# Side-chain choices in a minibinder for a Cellulomonas DUF2511 protein

A glycine marks this site on the DUF2511 domain-containing protein of Cellulomonas sp. PSBB021. Having no side chain, it lets a binder approach backbone to backbone. Two arginines stand nearby, and a neighboring helix offers leucines, a valine and an aspartate.

The target sequence is: MFAAVAVLALTSCASESAPTDSISTNGKDLVAAKILEVWPLTVEEGLLECWPDQSVTFTVDDRIYAVNGRARGQLDEHADWADITDIALPGEGVNGSTLDLLDFVSYATNFC

The starting minibinder, 63 residues long, is: DRELLRRIVRIFAEGRKAGRPEEAFYEIVRRTGLSKEQVINILENHVDYKGELFELFERIRAQ

Structure prediction before any mutation:
């Protein structure tokens, strides 16, 4: 932590309290239930978490991935978060997202 | 509904890449008939919501 950042870090850390809810999510189950047409991630399952500011994250092992735009817009403020697009399957998308990722983001957001 | 979401995100991403996100926002409103708040909510979930977008959306809400 930089001396000049101490105050800003405290302000930013106020948004990192704890998730308000979580659900274990398995891609095969969501596709089988026809909730998604296709699983858009390179990993099969993880934990969706809702945060008080309506950010949504997906945790795989000990890596926290920012899922929706609210979470992805905070990556500069969360050194321990990564962008969900880092584990998205390859495909043509817009603004770094595939179209199949949009369906996953919609599902994840509706959980919250 | 998926087609609508795809169209919204595509229009905005292309406009943002071109340096004209406000034009893209109002194009989405015009094409979809959705309210400004509905479009803001969709974009807040599906694009990188950073400082420049925060300022844009606050300006749009004030209009």

All complexes here are computed models, so the binding outcomes drawn from them are predictions rather than measurements. Each trial mutates the template, meaning the best binder so far.

Trial 1. Phe54→Val shrinks a residue in binder helix 4 that has no lasting contact with the target. The predicted change in binding is an increase, and Val54 joins the template. Valine makes no lasting contact either, so the effect is probably indirect. Binder Asn45 now packs against target Asn68, and binder Asp48 escapes the like charge of target Asp83, although binder Tyr49 stops packing against target Gly69.

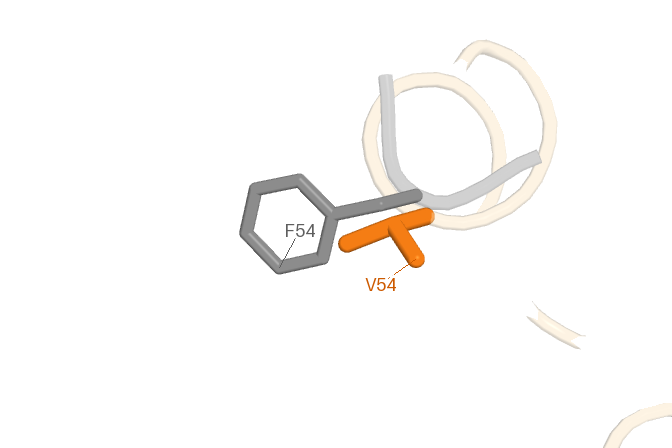
Phe54→Val, with the old side chain gray and the new one orange; target residues, blue in other close-ups, are too distant to appear. These views use one predicted model apiece and draw its polar contacts as dashes; some don't hold up in repeat predictions, and the text doesn't count them.

Trial 2. Val47→Tyr and Tyr49→His alter the binder loop after helix 3. Val47 grazes target Gly69, while Tyr49 shares a backbone hydrogen bond with that glycine and rests against target Arg70. With these mutations, predicted affinity falls steeply. No reliable bound arrangement emerges, and neither mutation can be singled out.

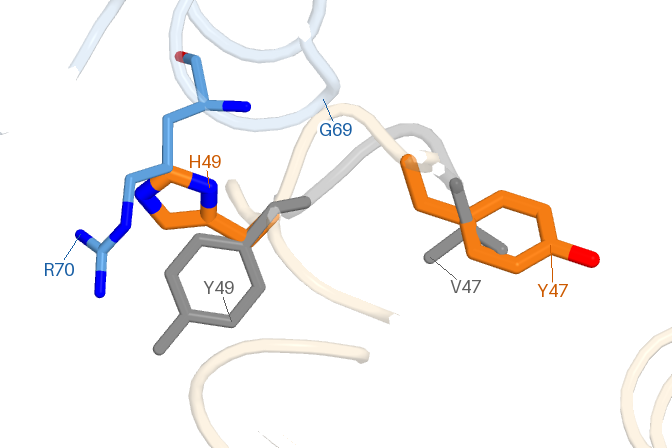
Val47→Tyr and Tyr49→His, overlaid on the template's pose beside target Gly69 and Arg70.

Trial 3. Leu5→Ser replaces a helix 1 residue lying against target Leu102. Glu44→Leu replaces a helix 3 residue that holds target Arg70 through packing, a backbone hydrogen bond and a salt bridge. Modelled binding suffers badly, and the binder's position becomes uncertain. Giving up a nonpolar contact, a charge pair or both could explain this.

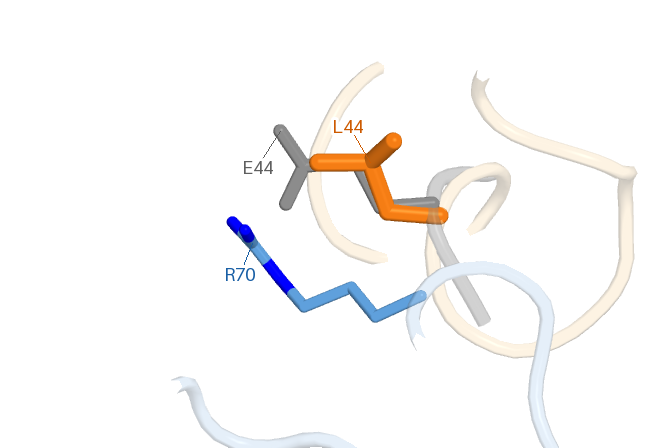
Glu44→Leu beside target Arg70.

Trial 4. Lys50→Thr shortens a loop residue that leans on target Gly73. This binder is expected to bind about as avidly as the template, which keeps Lys50. Threonine makes no persistent contact, and a few contacts shift elsewhere, suggesting that touching Gly73 contributes little.

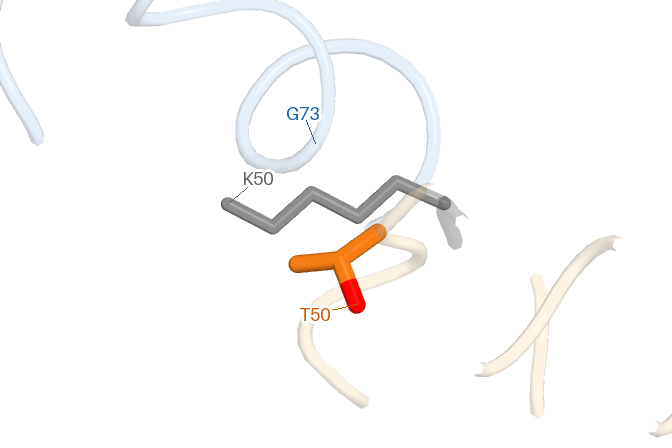
Lys50→Thr near target Gly73.

Trial 5. Leu5→Trp enlarges the side chain that meets target Leu102. The computed result is a large decrease in binding. The model cannot place this variant reliably, perhaps because tryptophan's double ring needs more room than the position offers.

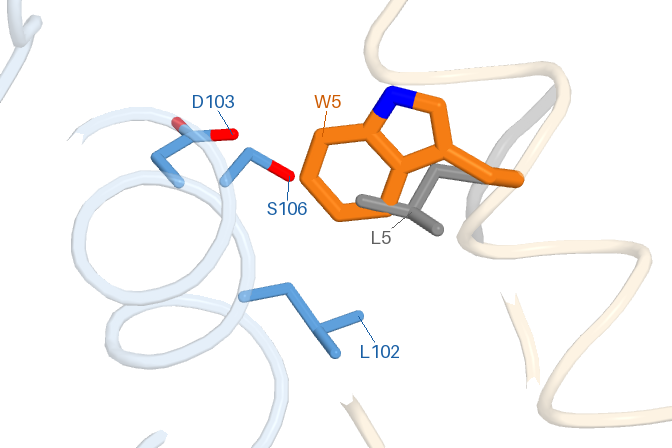
Leu5→Trp, overlaid on the template's pose with target Leu102, Asp103 and Ser106.

Trial 6. Val9→Phe enlarges a helix 1 residue with no stable target contact in the template, while Glu44→Gln neutralizes the partner of target Arg70. Predicted affinity drops sharply, leaving no dependable pose. Glutamine resembles glutamate in shape but cannot form a salt bridge, so charge may matter, though the added phenylalanine could also be responsible.

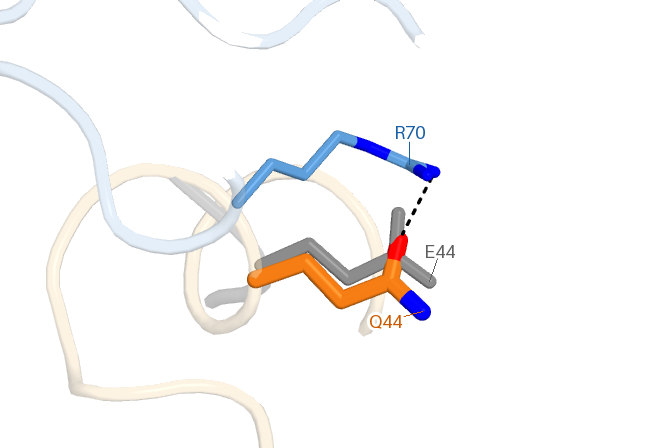
Glu44→Gln next to target Arg70.

Trial 7. Arg2→Trp and Asp48→Trp replace two charged residues. Arg2, in helix 1, forms salt bridges with target Glu37, Asp100 and Asp103, and the loop's Asp48 forms one with target Arg72. Modelled binding worsens greatly. The bound geometry is unresolved, and both lost charge pairing and added bulk are plausible causes.

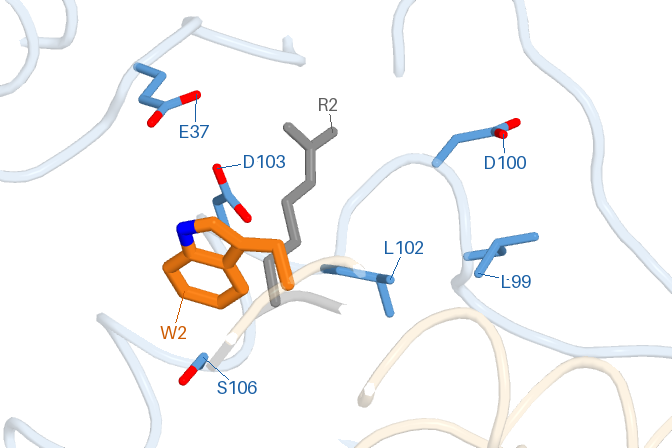
Arg2→Trp among target residues including Glu37, Asp100 and Asp103.

Trial 8. His46→Leu changes a helix 3 residue nestled against target Leu102 and Val105. This binder is predicted to bind less avidly than the template, and its placement is unclear. Nonpolar character alone is apparently insufficient at this patch, where a flat ring may fit better than a branched chain.

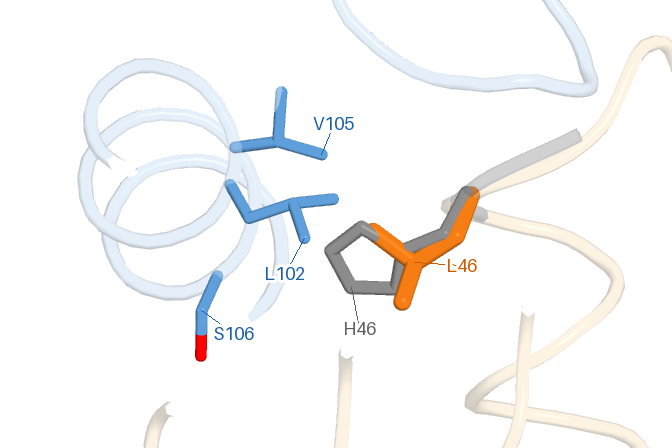
His46→Leu facing target Leu102, Val105 and Ser106.

Trial 9. Glu44→Lys reverses the charge paired with target Arg70. The predicted effect is a large loss of binding, with no convincing pose. Lysine probably turns attraction to the arginine into repulsion, consistent with both earlier variants that lack this glutamate.

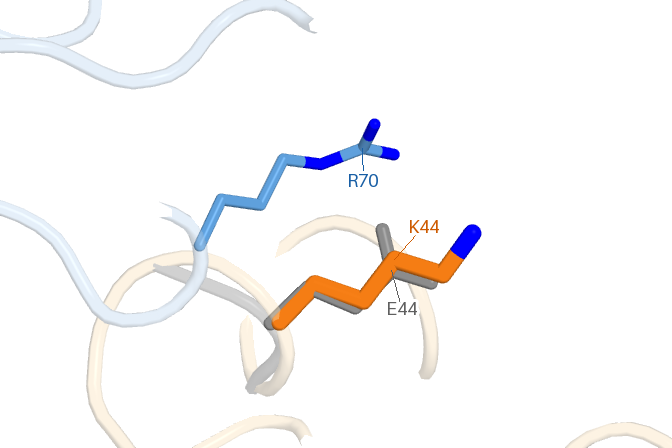
Glu44→Lys beside target Arg70.

Trial 10. Tyr49→Pro replaces the loop residue touching target Gly69 and Arg70, and Val54→Phe restores the original residue away from the interface. Computed affinity falls far below the template's, and no pose is trustworthy. Besides the reversal of trial 1, proline may hurt because it restricts the backbone and lacks an amide hydrogen to donate.

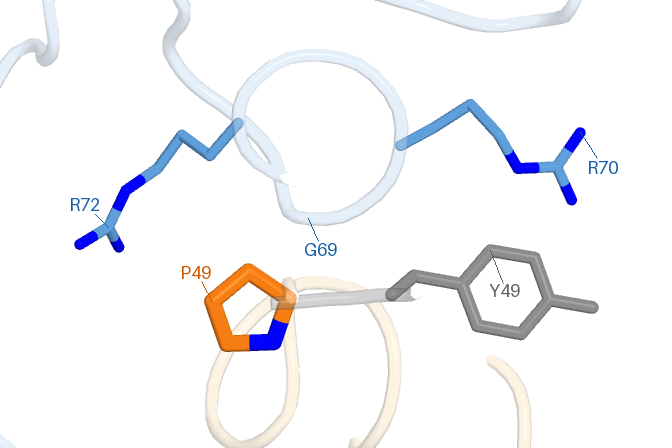
Tyr49→Pro with target Gly69, Arg70 and Arg72.

Trial 11. Leu5→Arg and Glu44→Lys put positive charges at the positions that contact target Leu102 and Arg70, respectively. Predicted binding suffers severely, and the binder cannot be positioned with confidence. Lys44 alone already causes a large predicted loss, so this pair says little about Arg5.

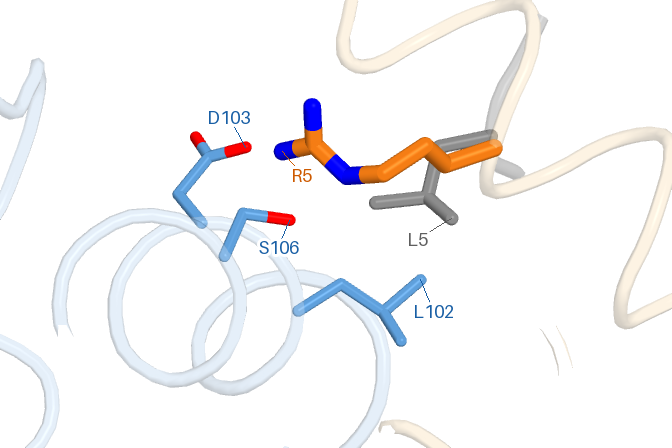
Leu5→Arg, overlaid on the template's pose near target Leu102, Asp103 and Ser106.

Trial 12. Leu5→Ala trims the side chain resting on target Leu102. This binder is expected to bind far less avidly than the template, and it has no well-defined pose. Since alanine and tryptophan both fare poorly, the position seems to need intermediate bulk, whether to meet the target or to support the binder's fold.

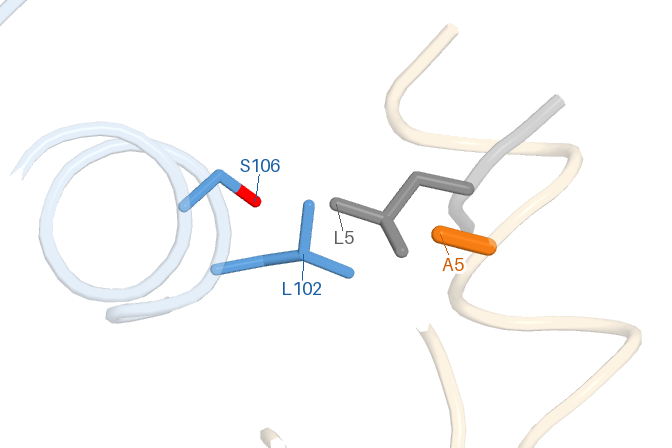
Leu5→Ala opposite target Leu102 and Ser106.

Trial 13. Asn45→Glu changes a helix 3 residue that hydrogen-bonds to target Asn68, packs against it and Thr109, and pairs its backbone with target Gly69. The prediction is a decrease in binding. New contacts cannot be assigned reliably, but a longer, charged side chain may fit this polar niche poorly.

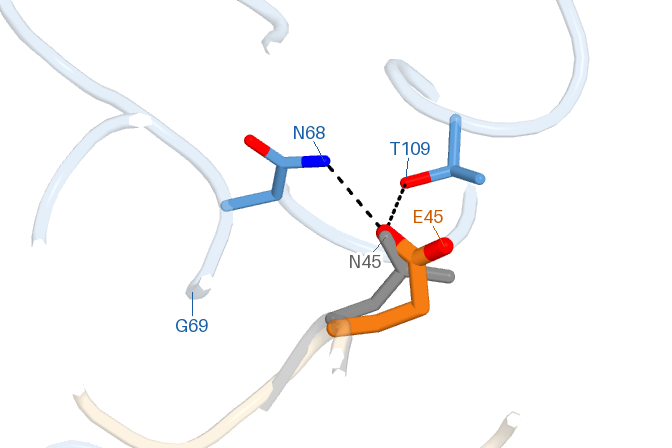
Asn45→Glu with target Asn68, Gly69 and Thr109.

Trial 14. Glu44→Leu and Asn45→His replace adjacent residues that together engage target Asn68, Gly69, Arg70 and Thr109. Modelled affinity declines, and the docking is uncertain. Losing the salt bridge, the asparagine's hydrogen bond or both could account for it.

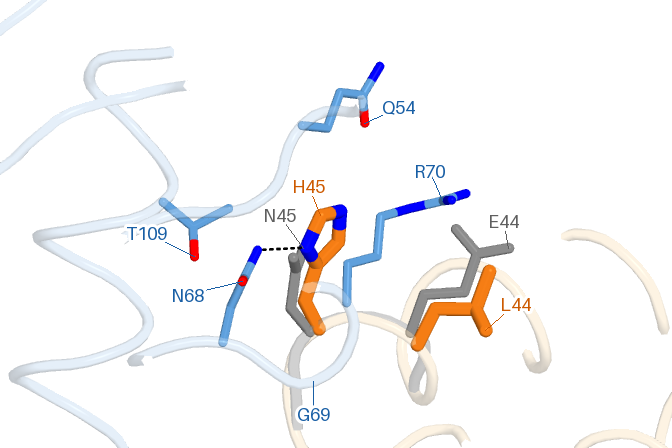
Glu44→Leu and Asn45→His with target Gln54, Asn68, Gly69, Arg70 and Thr109.

Trial 15. His46→Phe changes the ring lying against target Leu102 and Val105, while Val47→Phe enlarges the residue skimming target Gly69. Predicted binding improves greatly, and both mutations enter the template. Phe46 keeps histidine's contacts and adds target Ser106, whereas Phe47 still only brushes Gly69. The pose shifts: binder Asp48 now packs against target Arg72, binder Arg61 leaves the vicinity of like-charged target Arg70, and binder Arg2 loses its bridge to target Asp100. A ring that is both flat and nonpolar may suit position 46 in a way leucine does not, but Phe47 could share the credit.

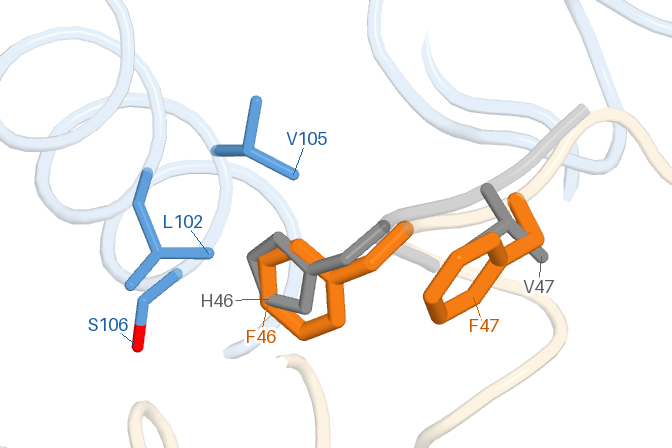
His46→Phe and Val47→Phe with target Leu102, Val105 and Ser106.

Trial 16. Arg2→His replaces a residue that packs against target Asp103 and forms a salt bridge with it. Arg10→Glu reverses a helix 1 charge with no regular target partner. This binder is predicted to bind more avidly than the template, and both mutations are kept. His2 hydrogen-bonds to Asp103, while Glu10 remains uninvolved with the target. These contacts do not clearly explain the gain or show which mutation supplies it.

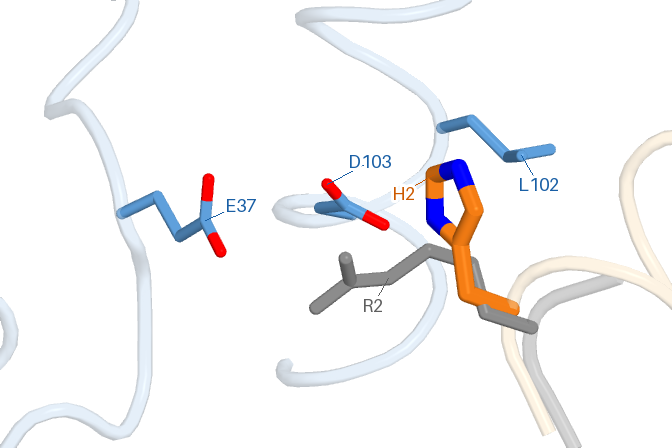
Arg2→His near target Glu37, Leu102 and Asp103.

Trial 17. Leu5→Ile reshapes a residue now only lightly touching target Leu102 and Ser106, and Asn45→Ser shortens the partner of target Asn68, Gly69 and Thr109. The computed change in binding is a large decrease, so the template stands. Ile5 packs against Leu102, but Ser45 retains only the backbone bond to Gly69. The lost asparagine contacts are a likely cause, although isoleucine's weaker preference for helices may contribute.

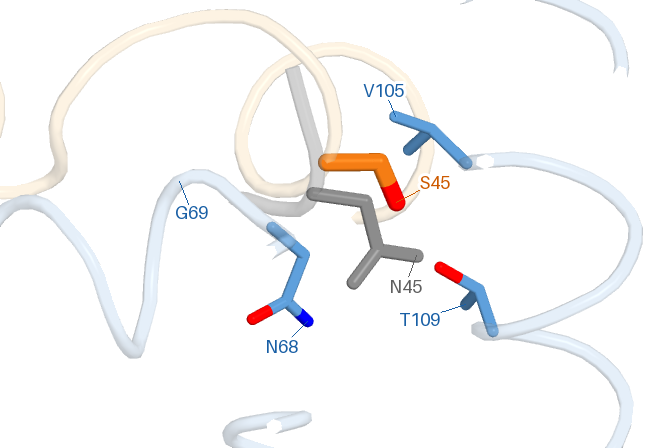
Asn45→Ser with target Asn68, Gly69, Val105 and Thr109.

The best design carries Arg2→His, Arg10→Glu, His46→Phe, Val47→Phe and Phe54→Val, and is predicted to bind far better than the starting binder, with a confidently modelled interface.

Its sequence is: DHELLRRIVEIFAEGRKAGRPEEAFYEIVRRTGLSKEQVINILENFFDYKGELVELFERIRAQ

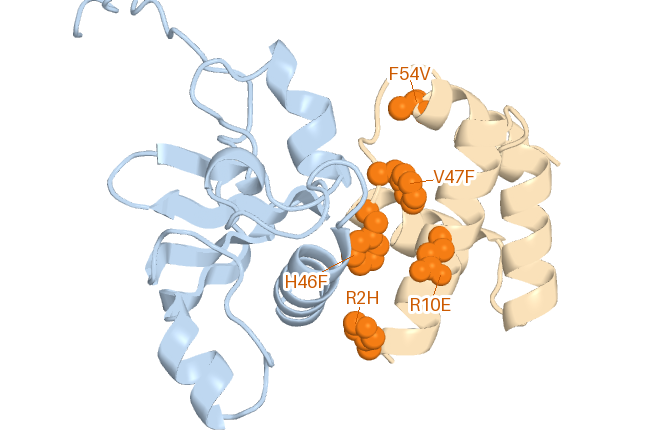
The final complex, with the target pale blue, the binder pale orange and side chains that differ from the start as orange spheres.

The predictions favor an interface carried by the end of binder helix 3 and the following loop. Binder residues 44, 45 and 49 make backbone hydrogen bonds with target Gly69, while acidic side chains at 44 and 48 pair with target Arg70 and Arg72. Asparagine at 45 fits against target Asn68 and Thr109, and tyrosine at 49 lies along Arg70. Phenylalanine at 46, tested only alongside Phe47, covers target Leu102, Val105 and Ser106.

Elsewhere on the binder, the models favor leucine at 5, valine at 54, and histidine at 2 facing target Asp103, accompanied by Glu10. Position 50 tolerates threonine. They argue most directly against a positive charge at 44, glutamate at 45, leucine at 46, and a much smaller or larger side chain at 5.